The target was a HicB family protein from Solidesulfovibrio magneticus.

Target sequence: MKYKDFIGEFEYDAEAKFFHGRVVNIRDTVTFEGASASELEQALTDSVEDYLEFCRDLGREPDKPFSGKFN

Starting nanobody, numbered sequentially along the chain: QVQLQESGGGLVQAGGSLRLSCAASGTIDSDDPMGWYRQAPGKEREFVAAILSHGIGLYADSVKGRFTISRDNAKNTVYLQMNSLKPEDTAVYYCAVWDSRREDYEIPAYWGQGTQVTVSS

The predicted pose of the binder on its target:
Amino acid sequence: MKYKDFIGEFEYDAEAKFFHGRVVNIRDTVTFEGASASELEQALTDSVEDYLEFCRDLGREPDKPFSGKFN
Amino acid sequence: QVQLQESGGGLVQAGGSLRLSCAASGTIDSDDPMGWYRQAPGKEREFVAAILSHGIGLYADSVKGRFTISRDNAKNTVYLQMNSLKPEDTAVYYCAVWDSRREDYEIPAYWGQGTQVTVSS
């Protein structure tokens, strides 16, 4: 799944009965969680926007997403 | 007021690893970032990494891929896992906490005493 060129990947956590996701095409850390596909899409969007705001707040440039996965 | 206490510094050979910890006494707002700066002798203090309570982490370019910041909100503790250490990483490492409600929140509001990290070649 994708938002503003940020690519999110997720795995099911059977103990928590929840999906845990991360953005995979940057080197900074952006994570998200949800119980459904709809929740995961919204969570990715929210976390990317929080990340961009965090960068602005600290006066730092956000990582530019790579086309495809890095590592 | 918030007081910060770093631990985990020391001497390590190049290529090695260290894990820094910083415990906060007092109350930290869950919206306040926590993080790390460092200062090598004769240089200005520089940003290393910062993390929000929900796990969004930023890194200086010089440490991306080698350092990992994490946070235990229940303990008001931030960690810095430092892998593949280089002599250039030698510095005093300072814990920092931002106050996200201040207009000048680019600059941390609280600082620790610092812990020495020395990486020998």

All structures and outcomes here were computed, not measured.

## Design 1

With alanine in place of the binder's Leu52 and Gly57, and arginine in place of Glu106, predicted target engagement improved over the start. Ala52 still lay against target Phe54, Ala57 kept the backbone hydrogen bond to target Thr29, and Arg106 reached target Gly59 as well as Leu58. Binder His54 lost its hydrogen bond to target Asp50, apparently an affordable loss. This became the parent sequence, the base for further edits.

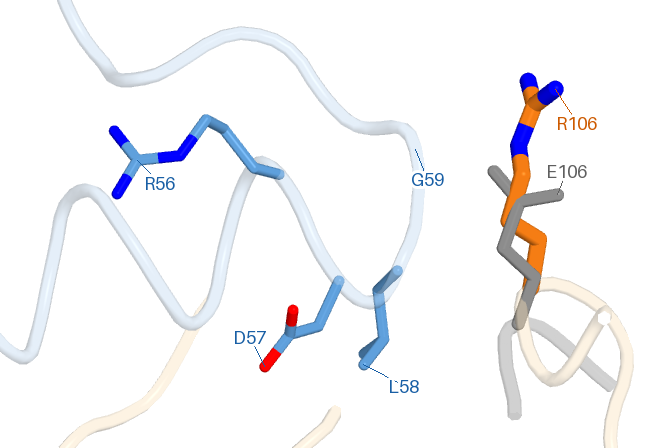
Arginine (orange) in place of Glu106 (gray), beside target Leu58 and Gly59 (blue). Throughout, dashed lines are the polar contacts of just the one model drawn; the text counts only contacts that most of the models share.

## Design 2

Swapping in isoleucine for Ala50, asparagine for Leu58 and Tyr59, and glutamine for Tyr105 gave a far weaker predicted binder. Asn58 hydrogen-bonded to target Asp28 and Arg60 but left Tyr51 and Phe54, while Gln105 only grazed the target. The new polar bonds probably could not repay the lost packing.

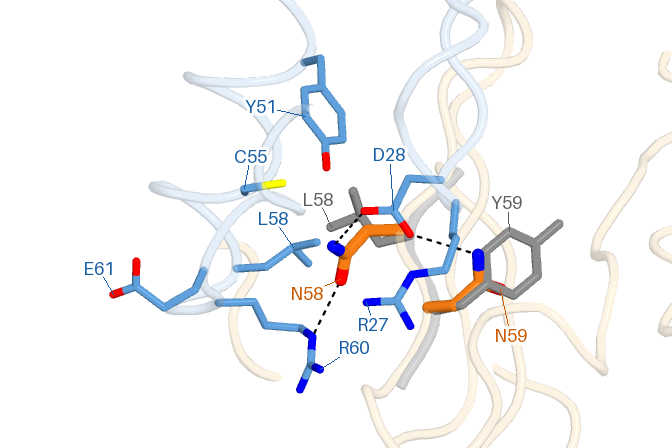
Asparagine in place of binder Leu58 and Tyr59, near target Asp28, Tyr51 and Arg60.

## Design 3

With valine in place of Ala50 and Ile56, tryptophan in place of Tyr59 and lysine in place of Tyr105, the modelled binder held on far more loosely. Lys105 stayed against target Asp57 but lost the tyrosine's hydrogen bond there and its contact with target Leu58. That may have outweighed new backbone bonding to target Thr31.

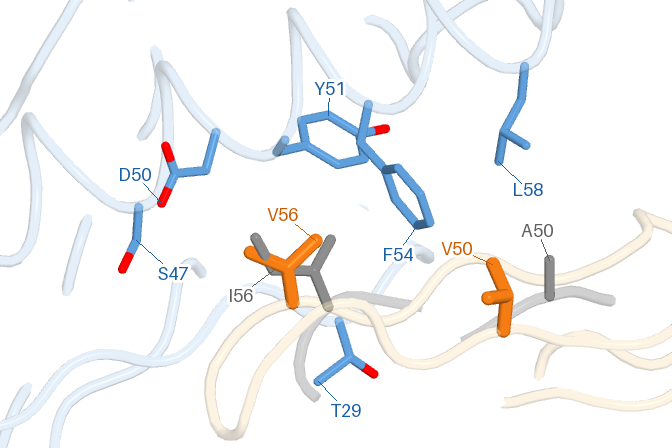
Valine in place of Ile56 and Ala50, near target Tyr51 and Phe54.

## Design 4

The binder took glycine in place of Ala52, arginine in place of His54, proline in place of Leu58 and phenylalanine in place of Tyr105, and its predicted affinity fell. Arg54 formed a salt bridge with target Asp50, but Pro58 gave up target Tyr51 and Cys55, and Gly52 scarcely reached target Phe54. Thinner packing on this helix plausibly cost more than the bridge supplied.

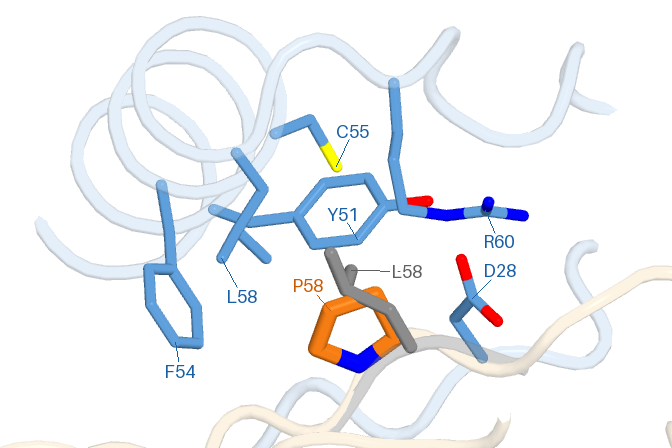
Proline in place of binder Leu58, near target Tyr51, Phe54 and Cys55.

## Design 5

Leucine in place of the binder's His54, glutamine in place of Gly55, tyrosine in place of Leu58 and asparagine in place of Tyr59 sent predicted binding upward. Tyr58 kept leucine's contacts, added target Asp28, Leu58, Arg60 and Glu61, and hydrogen-bonded to the Glu61 backbone. A ring with a polar tip seemed well suited to this junction of hydrophobic helix face and polar loops. Gln55 also paired backbones with Thr31 on the target's strand. This became the parent sequence.

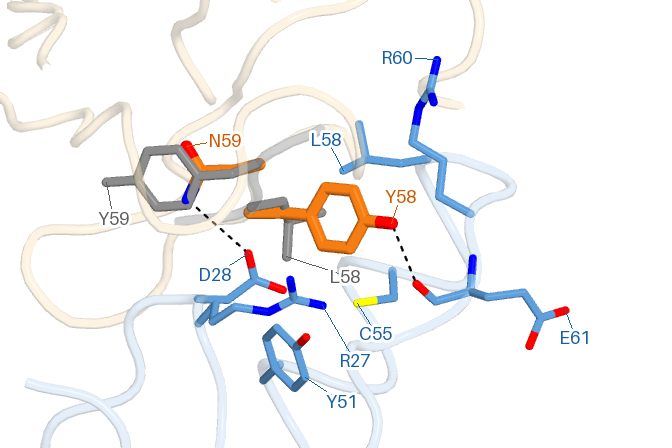
Tyrosine in place of binder Leu58 and asparagine in place of Tyr59, near target Asp28, Tyr51 and Glu61.

## Design 6

With aspartate in place of Asn59, Tyr105 and Arg106, and glutamate in place of Asp104, the binder's predicted engagement was reduced. Asp59 sat close to target Asp28, and Asp105 merely brushed target Asp57, where tyrosine had packed and paired backbones. Extra negative charge probably suited this acidic surface poorly.

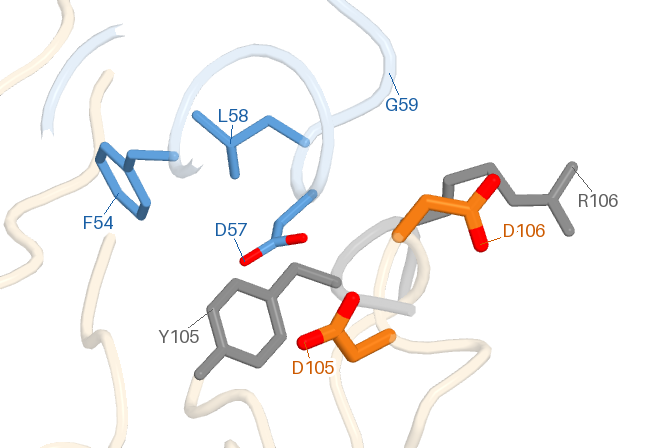
Aspartate in place of Tyr105 and Arg106, near target Asp57 and Leu58.

## Design 7

Swapping in leucine for Pro33, glycine for Ala50, aspartate for Ala52 and phenylalanine for Asp104 left a much weaker predicted binder. It could not be placed reliably, so its contacts were unknown. Pro33, Ala50 and Ala52 had all touched target Phe54, whose ring would presumably make a poor neighbour for aspartate.

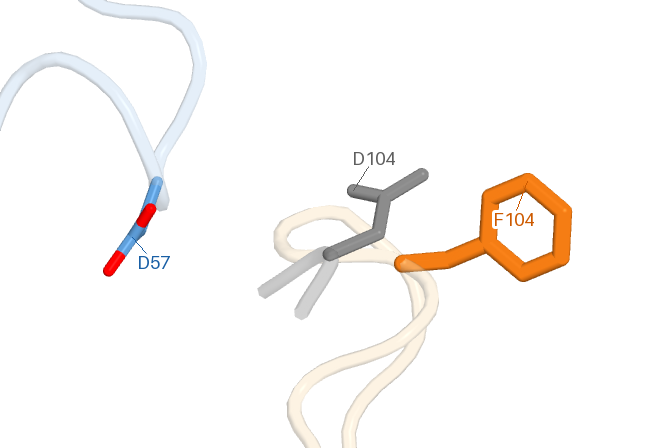
Phenylalanine in place of Asp104, overlaid on the parent's pose near target Asp57.

## Design 8

With leucine in place of Pro33 and Tyr105, arginine in place of Leu54 and tryptophan in place of Tyr58, the binder's computed grip was far looser. Trp58 lost target Arg60 and Glu61, including the hydrogen bond, and neither new leucine kept hold of target Phe54. Again, a salt bridge from Arg54 to target Asp50 apparently could not compensate.

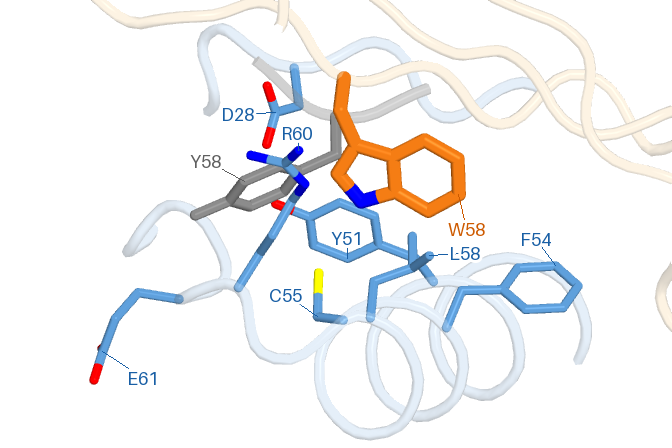
Tryptophan in place of Tyr58, near target Phe54, Arg60 and Glu61.

## Design 9

The binder received phenylalanine in place of Ala50, histidine in place of Gln55, tryptophan in place of Tyr58 and tyrosine in place of Asn59, and predicted affinity fell steeply. His55 bonded more extensively to target Thr31, but Trp58 again missed target Glu61, and Tyr59 lacked the backbone bond to target Asp28. Several bulky rings together may have shifted the fit.

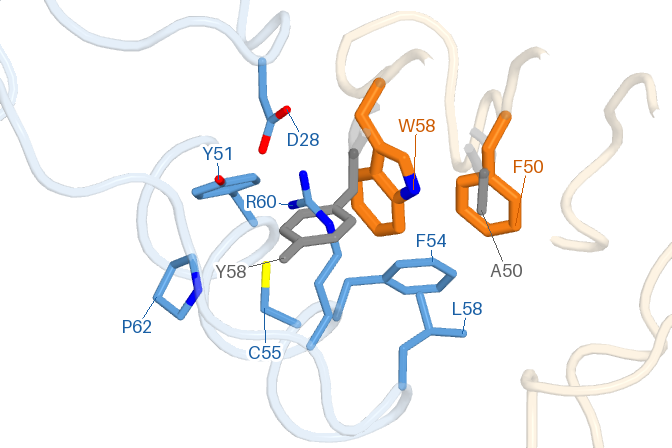
Tryptophan in place of Tyr58 and phenylalanine in place of Ala50, near target Phe54 and Leu58.

## Design 10

Asparagine in place of the binder's Ala52, glycine in place of Gln55 and Ala57, and leucine in place of Tyr58 sent predicted binding sharply downward. The leucine reached only target Tyr51, Phe54 and Cys55, and Gly55 no longer paired with target Thr31. These losses likely outweighed Asn52's new hydrogen bond to target Asp50.

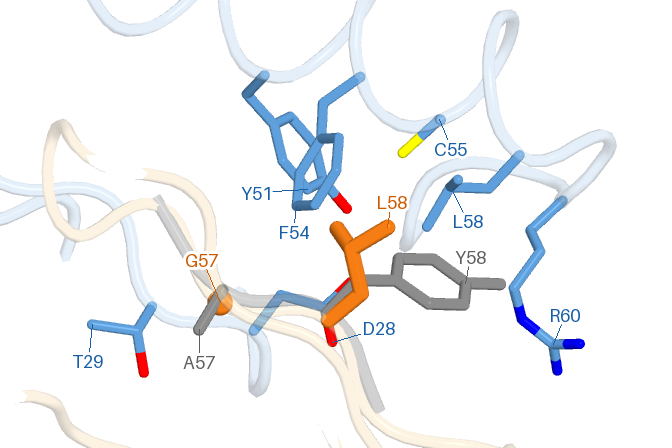
Leucine in place of Tyr58 and glycine in place of Ala57, near target Thr29, Tyr51 and Phe54.

## Design 11

With valine in place of Ile56, tyrosine in place of Asn59 and Trp98, and arginine in place of Glu103, the binder's predicted engagement improved. Tyr59 added packing against target Asp28, Tyr98 still met target Leu58, and Val56 covered less ground but retained target Tyr51 and Phe54. Arg103 hardly touched target Asp57, though its charge may have helped. The contacts did not clearly explain the gain. This became the parent sequence.

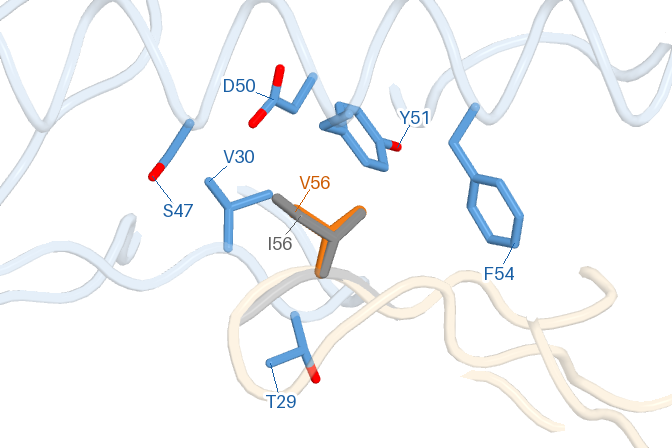
Valine in place of Ile56, near target Asp50, Tyr51 and Phe54.

## Design 12

Swapping in asparagine for Ala52, tyrosine for Gln55, glycine for Arg103 and phenylalanine for Tyr105 produced a weaker predicted binder. Phe105 preserved the tyrosine's contacts, so the trouble probably lay elsewhere: Tyr55 lost the pairing with target Thr31, and binder Tyr58 came away from target Tyr51 and Phe54.

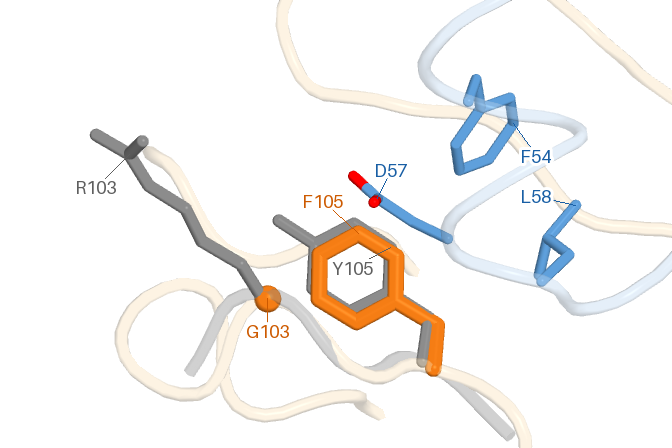
Phenylalanine in place of Tyr105 and glycine in place of Arg103, near target Phe54 and Asp57.

## Design 13

With tyrosine in place of Gln55, glycine in place of Ala57 and leucine in place of Tyr58, the binder was predicted to hold on much more loosely. This time the strand pairing survived, and Tyr55 even hydrogen-bonded to target Glu33. The leucine's failure to reach target Arg60 and Glu61 was a likely cost, perhaps compounded by glycine's flexibility.

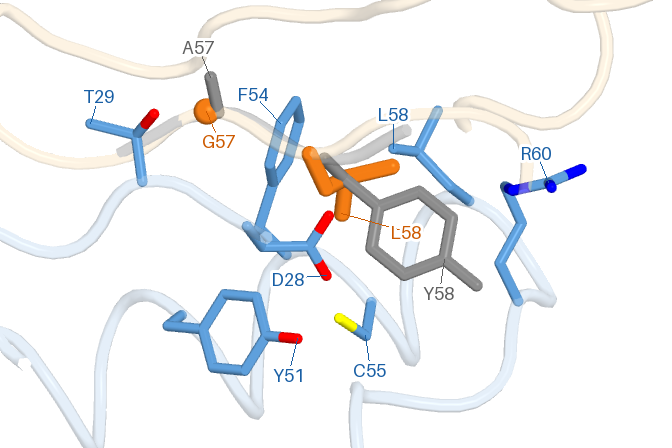
Leucine in place of Tyr58 and glycine in place of Ala57, near target Asp28, Thr29 and Arg60.

## Design 14

The binder took serine in place of Val56, alanine in place of Tyr59 and tyrosine in place of Asp104, and its computed affinity dropped greatly. No trustworthy complex emerged. The smaller side chains may have sacrificed Val56's packing against target Tyr51 and Phe54, and Tyr59's against target Asp28.

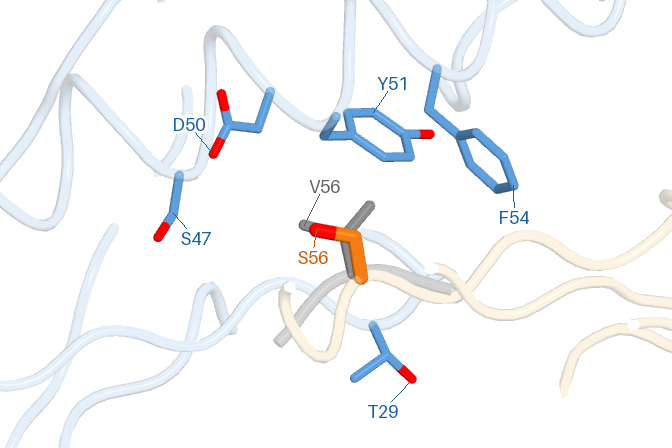
Serine in place of Val56, overlaid on the parent's pose near target Tyr51 and Phe54.

## Design 15

Phenylalanine in place of the binder's Gln55, tyrosine in place of Val56 and Arg103, and aspartate in place of Tyr58 drove predicted binding far down. The pose was too uncertain to read. In the parent's arrangement, Asp58 would have traded a well-packed ring for a negative charge beside target Asp28.

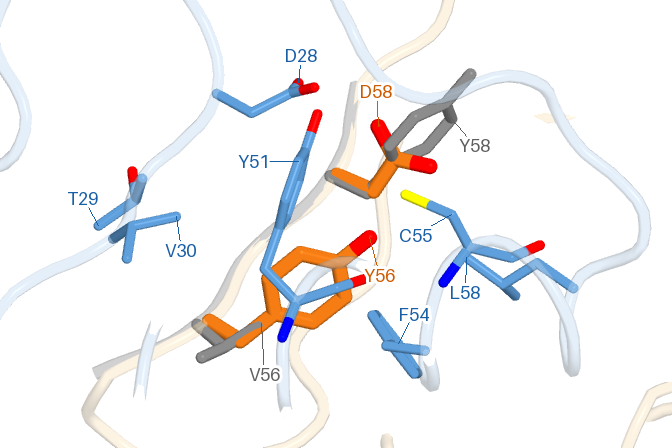
Aspartate in place of Tyr58 and tyrosine in place of Val56, overlaid on the parent's pose near target Asp28 and Tyr51.

## Design 16

With glutamine in place of Tyr59, glutamate in place of Arg103 and asparagine in place of Tyr105, the binder's predicted engagement was reduced. Gln59 kept the backbone bond to target Asp28 without the packing, and Asn105 lost target Phe54, Leu58 and the backbone bond to Asp57. Removing both rings probably contributed.

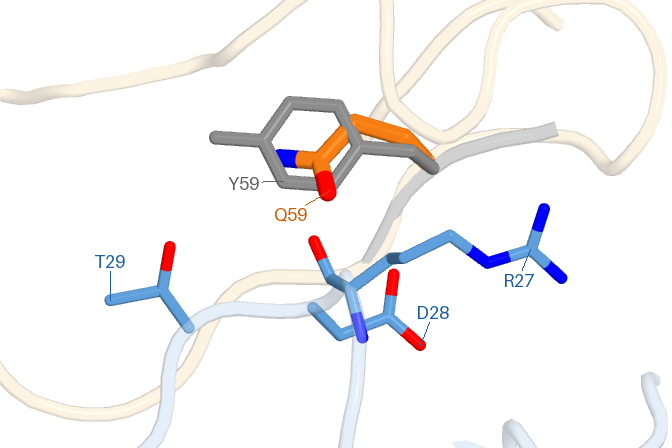
Glutamine in place of Tyr59, near target Arg27, Asp28 and Thr29.

## What the predictions favored

Design 11 was the best overall, combining the edits of designs 1, 5 and 11. Its interface was modelled confidently, and its predicted binding was far better than the starting nanobody's.

Final sequence: QVQLQESGGGLVQAGGSLRLSCAASGTIDSDDPMGWYRQAPGKEREFVAAIASLQVAYYADSVKGRFTISRDNAKNTVYLQMNSLKPEDTAVYYCAVYDSRRRDYRIPAYWGQGTQVTVSS

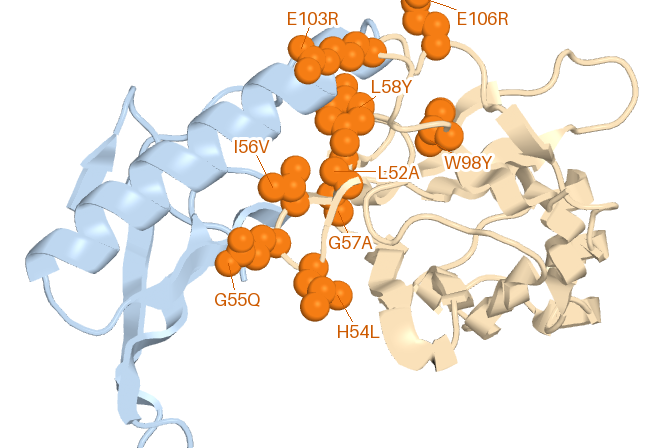
The final complex, with the target pale blue, the binder pale orange and side chains that differ from the start as orange spheres.

Because edits always came in groups, each position's preference remained an inference. Above all, the predictions favored covering the target's helix face at Tyr51, Phe54, Cys55 and Leu58. Binder Tyr58 lay across it while bonding to the backbone of target Glu61. Around it, the binder did best with compact nonpolar residues at 33, 50, 52 and 56, and aromatic rings at 47, 98 and 105.

Along the target's strand, the favored binder paired the backbones of its Gln55 and Ala57 with target Thr31 and Thr29. Nearby, target Asp28 took packing and a backbone hydrogen bond from binder Tyr59, and a salt bridge from binder Lys64.

The predictions disfavored designs that replaced binder Tyr58 or Tyr105, changed Ala50 or Ala52, added acidic residues near target Asp28 or Asp57, or gained polar bonds at the expense of hydrophobic packing.